# Redesigning a three-helix minibinder against a tail assembly chaperone

## The starting design and how it sits

The target is a tail assembly chaperone from *Carnobacterium*, possibly one domain of it.

Target sequence: MLELNTGSKTFEVKFNLKALMKVNSEFSNIENGKSNDDGASVAYVQLLTGNDKTLVDVIKLCANPKVSESEVEQAIENYVEGNSDNEEAYKEFFNLIIEEFKNSRFFGKKAKDIQAQMTKQKEMILAQDPQTEKSKEKLDSMEYILTLMKQEK

The binder is a 93-residue minibinder built from three helices.

Starting design: MSEKELKKEAKEARDIFKKLLKILKKNLKEFEDKNGDKKIAAQIREVIKEVEQSAKELEKGNVSPKEIIKNLRSQISKLLAAIFILLMIYFRS

In silico complex, binder last:
């Protein structure tokens, strides 16, 4: 349970089912006018890669009560400034959000599912013969992303 | 951290950036060759334009190794996110 403070109000960051629906609506890829329903996976990888805008957007979508984008930004600034003697305060905050994502019954399942899917697809490509330059590059990109998913905190 | 260690990290980040940019461009071409969604392709092209412009500006300036690493890691993040979008579409095919 994570609670944030804008200075004038507090809000909770809840990774619940309602938040999952909002994240899917906001982040899913649209192919030929149809949602791929992959928004939680997209947001997860963007968080793992350190995307600041995604951090703000995800917190906003998970906020209870509702807050604006600017209120989320202020709350993050207040958190970091409240830990001004810690040079890693923002990075640690970012990791707290990722851990809340992973520990959620709803978002965590999506994180586990995409990791399993990436692992399976990597294994399928490795089983192909011969290994081409294109196959090696695709495997390399998958490994970078899988390494981020498997990082311990 | 020593200046030598920072310069090594900057070089490693630069190498990773170049590799991922190459991968993204090839994956985008494959996607476009298979008549992939035009809006997604346009989004990926904007990412490529943005990261290439940022890298070009880093080469022109007098930028410390710490700033080079920070910027390149940001660009690597954008590249990985874009590659992941195309990988997800690939997994569905």
């Amino acid at each position: 349970m994570l609670e944030l403070n804008t200075g004038s109000k507090t809000f909770e960051v809840k990774f619940n089912l309602k938040a999952l629906m909002k994240v899917n609506s906001e982040f899913s890829n649209i192919e030929n006018g149809k949602s791929n329903d992959d928004g939680a996976s997209v947001a997860y990888v963007q968080l793992l890669t350190g995307n600041d805008k995604t951090l703000v957007d995800v917190i906003k979508l998970c906020a209870n009560p509702k807050v604006s984008e600017s209120e989320v930004e202020q709350a993050i600034e207040n958190y970091v400034e409240g830990n001004s003697d810690n040079e890693e305060a923002y990075k640690e905050f970012f990791n707290l959000i990722i851990e809340e994502f992973k520990n959620s019954r709803f978002f965590g399942k999506k994180a586990k599912d995409i990791q399993a899917q990436m692992t399976k697809q990597k294994e399928m490509i490795l089983a192909q013969d011969p290994q081409t330059e294109k196959s090696k590059e695709k495997l390399d990109s998958m490994e970078y992303i899988l390494t981020l998913m498997k990082q311990e905190k | 951290m020593s200046e030598k260690e920072l310069k090594k990290e900057a070089k490693e980040a630069r190498d990773i950036f170049k590799k991922l940019l190459k991968i993204l461009k090839k994956n985008l071409k494959e996607f476009e060759d298979k008549n992939g969604d035009k809006k997604i392709a346009a989004q990926i092209r904007e990412v490529i334009k943005e990261v290439e412009q940022s890298a070009k500006e880093l080469e022109k300036g007098n930028v410390s190794p710490k700033e080079i690493i920070k910027n390149l890691r940001s660009q690597i993040s954008k590249l990985l996110a874009a590659i992941f979008i195309l990988l997800m579409i690939y997994f569905r095919s």

Every structure and every effect on binding described here is computed, a reasonable guess from a structure prediction model rather than a laboratory measurement.

In the starting model, binder helix 3 makes the central contacts. F84 sits among target residues S41, V42, V45, I114, M118 and I145, while F91 lies against Q117, M118, Q121 and M142. Near the end of that helix, R92 forms a salt bridge with target E31. Binder helix 1 runs along a charged stretch of the target, where K19 pairs with D140, K26 with E137, and E30 with K134 and K138. The loop residue D37 bonds to the backbone of target N32. Each design below changes the current lead, which at first is this one.

## K22L, E30N, I83L and R92I

On helix 1, K22 lies loosely near target E133 and E137, and E30 holds its salt bridges to K134 and K138. On helix 3, I83 grazes S141, and R92 pairs with E31 and rests on N36. The substitutions are K22L, E30N, I83L and R92I. Set against the current lead, this combination is predicted to underperform it by a wide margin. The model finds no trustworthy placement for the binder, so no new contacts can be read. A likely factor is that E30N and R92I each remove a charge that was paired with the target. The starting design remains the lead.

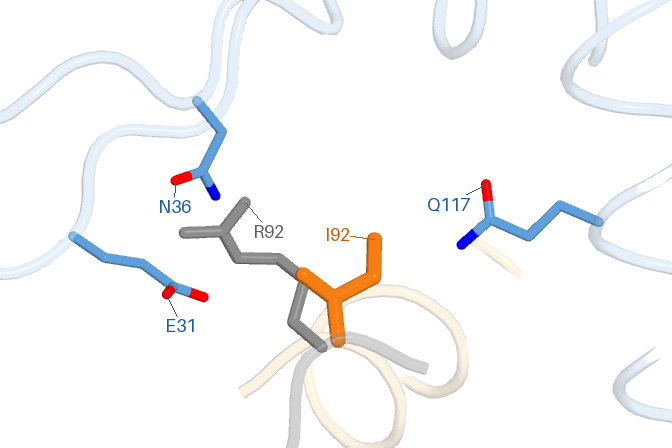
R92I in close-up, old side chain gray, new one orange, and target residues E31, N36 and Q117 blue. The close-ups each come from a single predicted structure, whose polar contacts are dashed; only those that persist from model to model count as bonds in the text.

## K22E, S77T, F84D and Y90F

K22 again lies near E133 and E137. S77 hydrogen-bonds to T49, F84 fills its largely hydrophobic site, and Y90 rests on K138. The substitutions are K22E, S77T, F84D and Y90F. The computed result is much weaker binding to the target, again without a dependable pose. F84D probably matters, since it would place a negative charge among V42, V45, I114 and I145, though the set cannot prove it. The lead is unchanged.

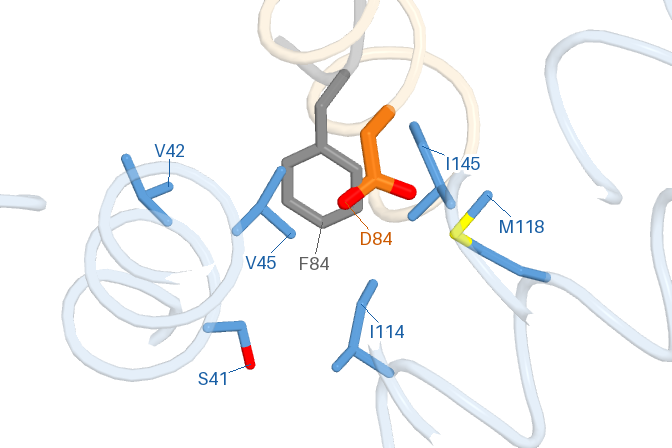
F84D in close-up, with target residues S41, V42, V45, I114, M118 and I145.

## K19R, F84K, F91M and R92M

K19 pairs with target D140, F84 occupies the same hydrophobic site, F91 covers Q117, M118, Q121 and M142, and R92 holds E31. The substitutions are K19R, F84K, F91M and R92M. Predicted engagement of the target wanes severely, and the model cannot settle the binder in place. A charged lysine probably suits the F84 site poorly, and R92M also gives up the charge facing E31. The starting design still leads.

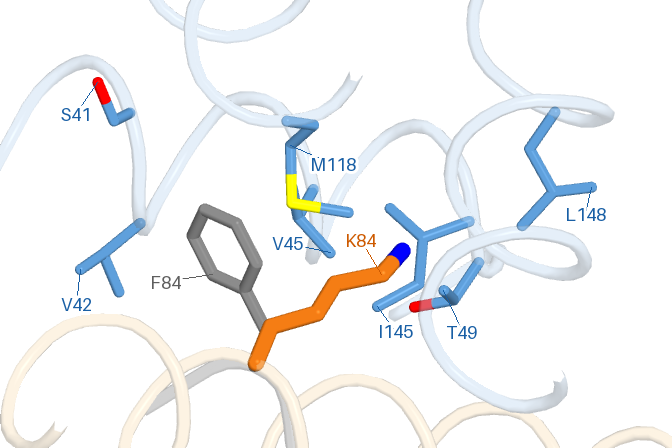
F84K laid onto the earlier design's pose, with target residues including S41, V42, V45, M118 and I145.

## D37N, L80M, F84W and I89L

D37 touches E31 and bonds to the N32 backbone, L80 lies on T49, F84 fills its site, and I89 rests on E31. The substitutions are D37N, L80M, F84W and I89L. Against the current lead, the set is predicted to fall far short. This time a pose survives, but it shifts. W84 keeps V45, I114, M118 and I145 while losing S41 and V42, M80 moves to S141 and Y144, and N37 and L89 retain only marginal contacts. K19 also loses D140. Tryptophan's greater bulk may contribute to the shift, but the other changes cannot be excluded. The lead stands.

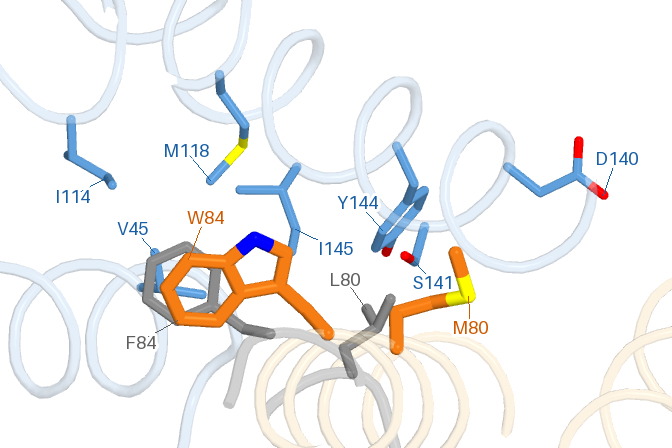
F84W and L80M in close-up, with target residues V45, I114, M118, D140, S141, Y144 and I145.

## R92Y

This single substitution replaces R92, which forms a salt bridge with target E31 and rests on N36. Much weaker binding is computed for R92Y. The tyrosine hydrogen-bonds to Q117 instead, and both D37 and I89 lose their contact with E31. The likely reason is the missing positive charge: a neutral tyrosine cannot replace the salt bridge. R92 stays in the lead.

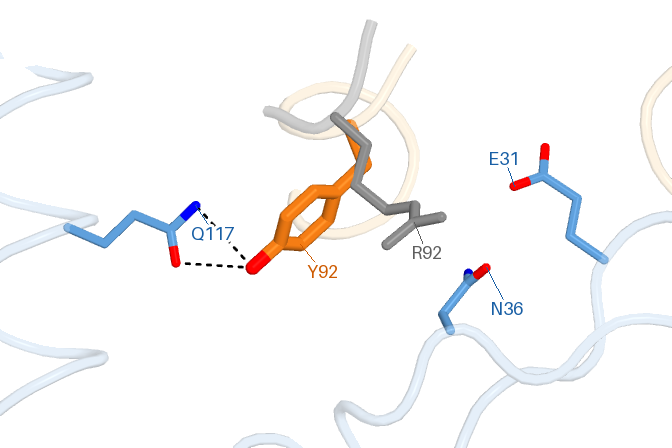
R92Y in close-up, with target residues E31, N36 and Q117.

## M88L

M88, on helix 3, rests on target I114. The substitution is M88L. The variant's predicted engagement of the target strengthens. L88 contacts D38 and S41 as well as I114, although I40 loses its contact with E31. Leucine keeps the hydrophobic character of methionine, and its broader contact probably accounts for the gain. M88L is carried forward as the new lead.

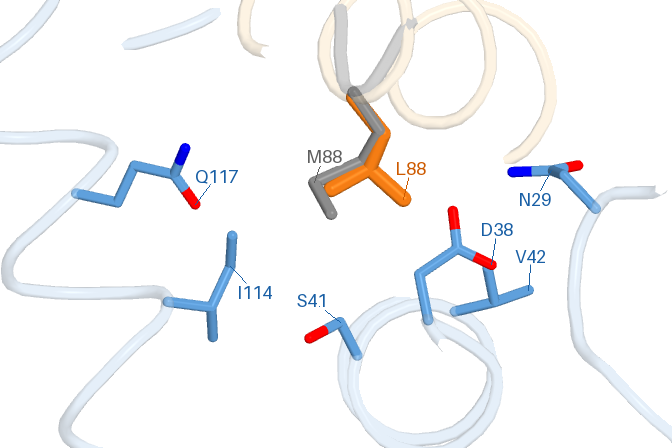
M88L in close-up, with target residues N29, D38, S41, V42, I114 and Q117.

## N27S, L87F, L88N and Y90A

N27 lies near target K138, L87 rests on M142, L88 covers D38, S41 and I114, and Y90 touches K138 and M142. The substitutions are N27S, L87F, L88N and Y90A. Measured against the current lead, the set is predicted to do far worse, with no reliable pose. Y90A removes a large aromatic side chain and L88N introduces polarity beside I114; either could contribute. The M88L design remains the lead.

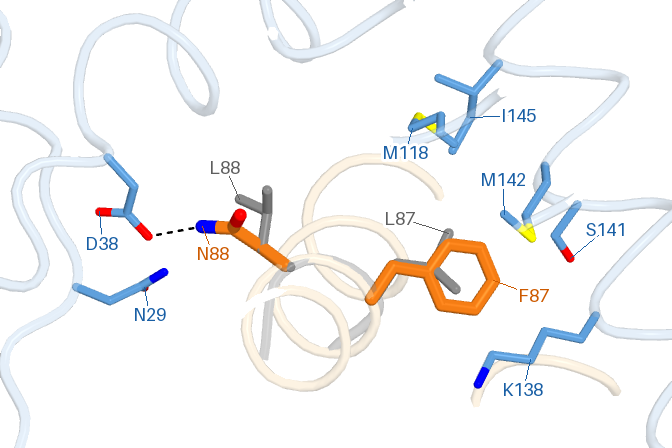
L87F and L88N in close-up, with target residues including D38, K138, S141 and M142.

## D37L, F84M, L88I and R92N

D37 bonds to the N32 backbone, F84 fills its site, L88 covers D38, S41 and I114, and R92 pairs with E31. The substitutions are D37L, F84M, L88I and R92N. The computation gives much weaker binding and no settled pose. Losing the charge of R92 is a plausible cause, while F84M and L88I show that staying hydrophobic does not rescue this combination. The lead is unchanged.

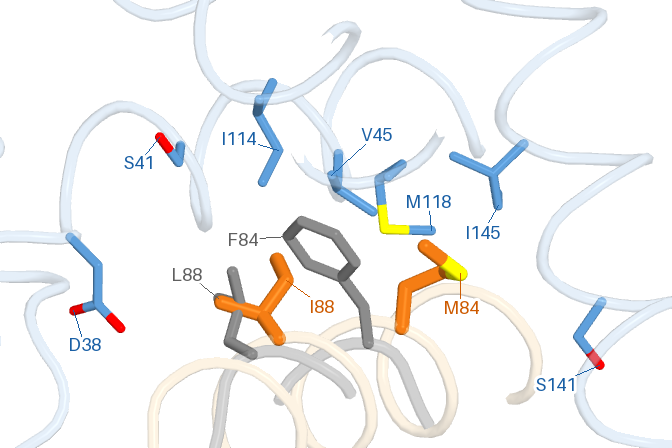
F84M and L88I in close-up, with target residues including D38, S41, V45, I114 and M118.

## K26N, L80M, F84Q and L88H

K26 forms a salt bridge with target E137, L80 lies on T49 and Y144, and F84 and L88 keep their helix 3 contacts. The substitutions are K26N, L80M, F84Q and L88H. Engagement of the target is predicted to drop sharply, and the binder has no convincing position. F84Q and L88H both put more polar side chains at largely hydrophobic contacts, a probable burden. The lead holds.

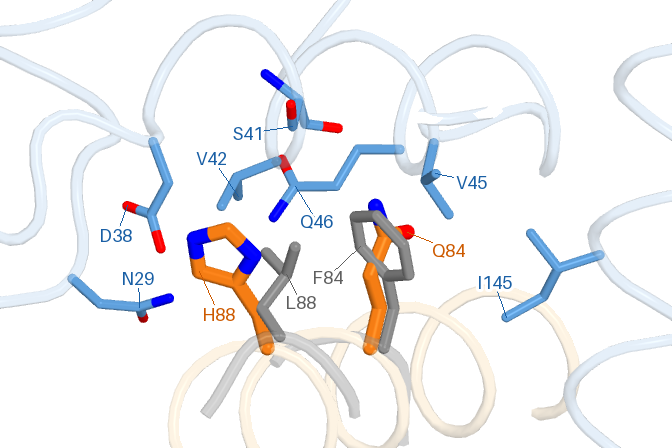
F84Q and L88H laid onto the earlier design's pose, with target residues including D38, S41, V42, V45 and I145.

## E30D, D37N, L87Q and L88K

E30 pairs with K134 and K138, D37 bonds to the N32 backbone, L87 rests on M142, and L88 covers D38, S41 and I114. The substitutions are E30D, D37N, L87Q and L88K. This set is predicted to trail the current lead by a wide margin, and its pose cannot be trusted. Replacing two neighboring leucines with polar or charged residues probably costs hydrophobic contact. The lead remains as it was.

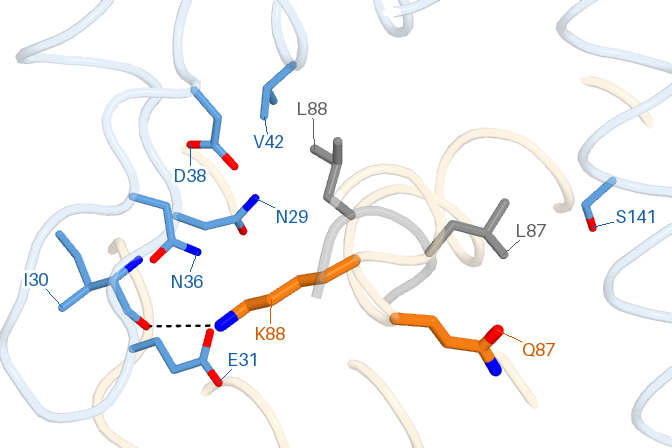
L88K and L87Q in close-up, with target residues including N29, E31, D38, V42 and S141.

## L20Y, K26H, K39E and F91M

In the current lead, L20 and K39 have no steady target contact. K26 forms its salt bridge with E137, and F91 covers I114, Q117, M118, Q121 and M142. The substitutions are L20Y, K26H, K39E and F91M. Tighter binding to the target is computed for the set. Y20 hydrogen-bonds to D140 and rests on Y144, H26 hydrogen-bonds to E137, and M91 keeps Q117, M118 and Q121. E39 still touches nothing. Tyrosine's added hydroxyl probably helps at position 20, but the gain cannot be assigned to one change. All four are carried forward.

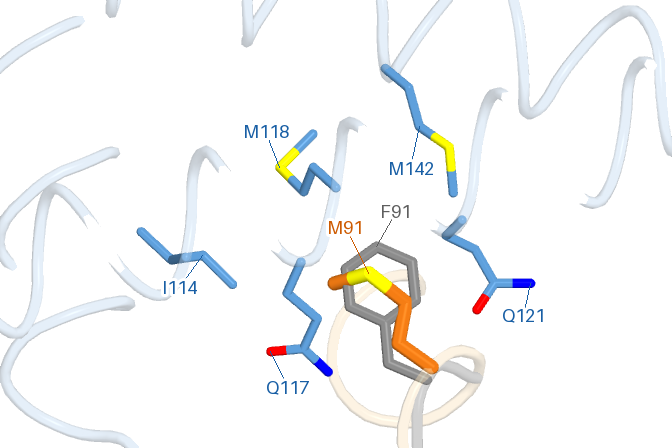
F91M in close-up, with target residues I114, Q117, M118, Q121 and M142.

## K22L, L80Y, I83N and I85S

K22 lies near target E137, L80 rests on T49 and Y144, I83 grazes S141, and I85 sits close to N29. The substitutions are K22L, L80Y, I83N and I85S. Engagement of the target is predicted to wane. Y80 keeps both of its neighbors and S85 gains a hydrogen bond to N29, but L22 and N83 lose theirs, and Y20 no longer rests on Y144. Those lost contacts may outweigh the new bond. The lead is unchanged.

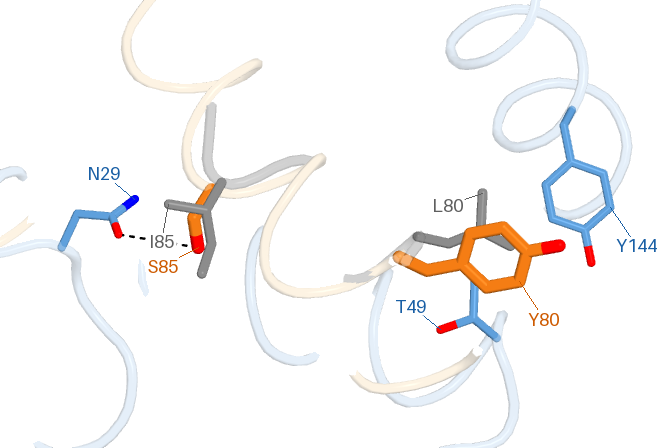
L80Y and I85S in close-up, with target residues N29, T49 and Y144.

## N27E, E30L, F31L and L80I

N27 hydrogen-bonds to target K138, E30 forms a salt bridge with the same lysine, F31 lies near E31, and L80 rests on T49 and Y144. The substitutions are N27E, E30L, F31L and L80I. Against the current lead, the set is predicted to come out about level. E27 now pairs with K138, L30 rests on K134, and I80 adds I145. The salt bridge to K138 has in effect moved from one binder residue to another, which may explain the balance. The lead stays.

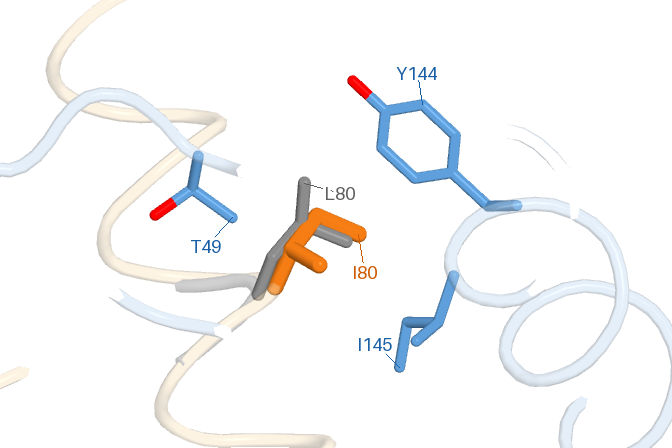
L80I in close-up, with target residues T49, Y144 and I145.

## N27M, K66R, S74Q and A81T

N27 hydrogen-bonds to K138, K66 and S74 have no steady contact, and A81 lies near target Q46. The substitutions are N27M, K66R, S74Q and A81T. The computed result is tighter binding. Q74 hydrogen-bonds to D52 and to the backbone of G50 and D52, and T81 rests on Q46. M27 gives up the bond to K138, and R66 touches nothing. Glutamine's longer polar side chain probably helps by reaching the target, though the set does not isolate it. All four join the lead.

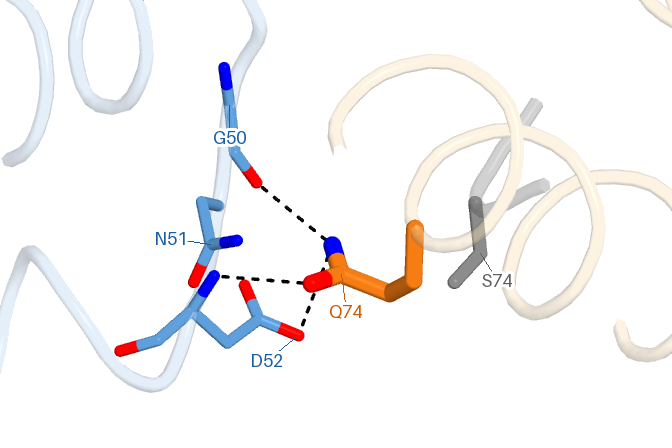
S74Q in close-up, with target residues G50, N51 and D52.

## L80F

L80 rests on target T49 and Y144. The single substitution is L80F. Predicted engagement of the target persists essentially unchanged. F80 keeps both contacts and adds I145, while Y20 gains D140 and Y90 gains M142. The contacts do not explain why these additions bring no predicted benefit. L80 is retained.

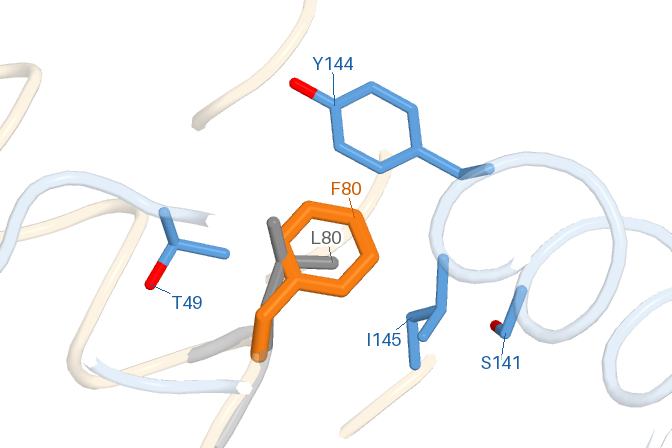
L80F in close-up, with target residues T49, S141, Y144 and I145.

## I16R, D37L, L87P and L88F

I16 grazes target Y144, D37 bonds to the N32 backbone, L87 rests on K138 and M142, and L88 covers D38 and I114. The substitutions are I16R, D37L, L87P and L88F. Beside the current lead, the set is predicted to be far inferior, with no dependable pose. Proline tends to disrupt helices, so L87P within helix 3 is a likely contributor. The lead is unchanged.

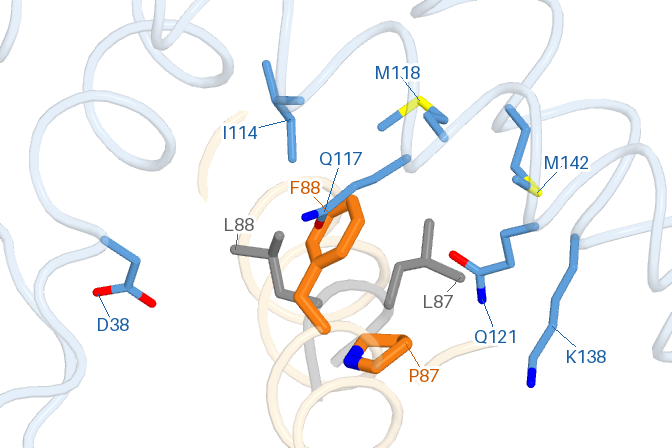
L88F and L87P in close-up, with target residues including D38, I114, M118, K138 and M142.

## Y20F, D37N, I40V and I85R

Y20 hydrogen-bonds to D140 and rests on S141 and Y144. D37 touches E31 and bonds to the N32 backbone, I40 rests on E31, and I85 on N29. The substitutions are Y20F, D37N, I40V and I85R. Binding is computed to be about the same. F20 keeps only Y144, N37 still reaches E31 and N32, and V40 has a weaker hold. R85 hydrogen-bonds to N29 and to the backbone of F27. These new bonds may offset the lost tyrosine bond. The lead is retained.

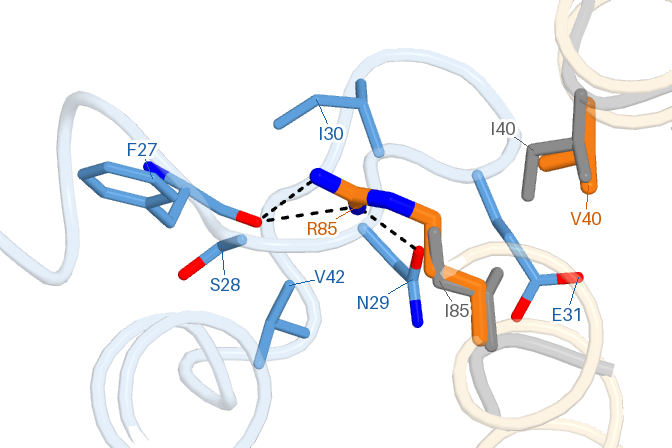
I85R and I40V in close-up, with target residues including F27, N29, I30, E31 and V42.

## The best design

The overall best is the lead carrying M88L, L20Y, K26H, K39E, F91M, N27M, K66R, S74Q and A81T. It is predicted to bind far better than the starting design, with a confidently modelled interface.

Final design: MSEKELKKEAKEARDIFKKYLKILKHMLKEFEDKNGDKEIAAQIREVIKEVEQSAKELEKGNVSPREIIKNLRQQISKLLTAIFILLLIYMRS

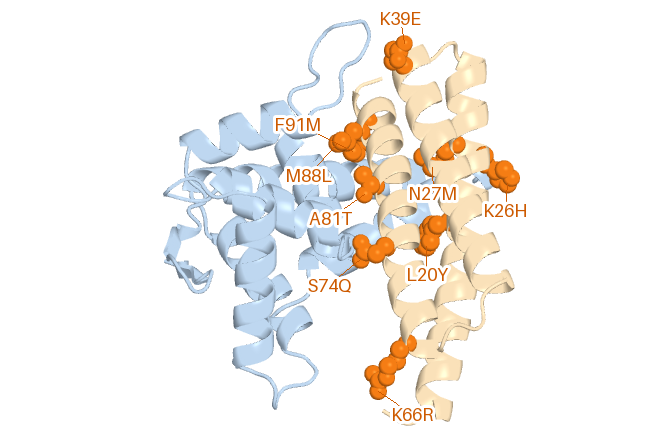
The whole final complex, target pale blue and binder pale orange, with side chains that differ from the start as orange spheres.

## What this target wants from a binder

The predictions favor a hydrophobic helix 3 at the center of the interface. Position 84 appears to need phenylalanine: aspartate, lysine, glutamine, methionine and tryptophan all appear in far weaker designs, though always alongside other changes. Position 88 favors leucine over methionine, a preference seen in isolation, while its polar, charged, isoleucine and phenylalanine replacements appear only in failing sets. Leucine at 87 is also the safer choice, with proline especially risky. Position 80 is more forgiving, since phenylalanine alone matches leucine.

Charge matters at the edges. Arginine at 92 should face target E31; tyrosine alone is predicted to cost a great deal, and no other neutral replacement appears in a successful set. Near target K138, a negative charge at binder position 30 or 27 seems useful. At position 37, asparagine is tolerated in one set, but leucine appears only in poor ones.

Polar reach also looks valuable: glutamine at 74 toward G50 and D52, tyrosine at 20 toward D140, and histidine at 26 toward E137. Each arrived with other substitutions, so their individual worth remains uncertain. The choices to avoid are charge or polarity at position 84 and loss of the positive charge at 92.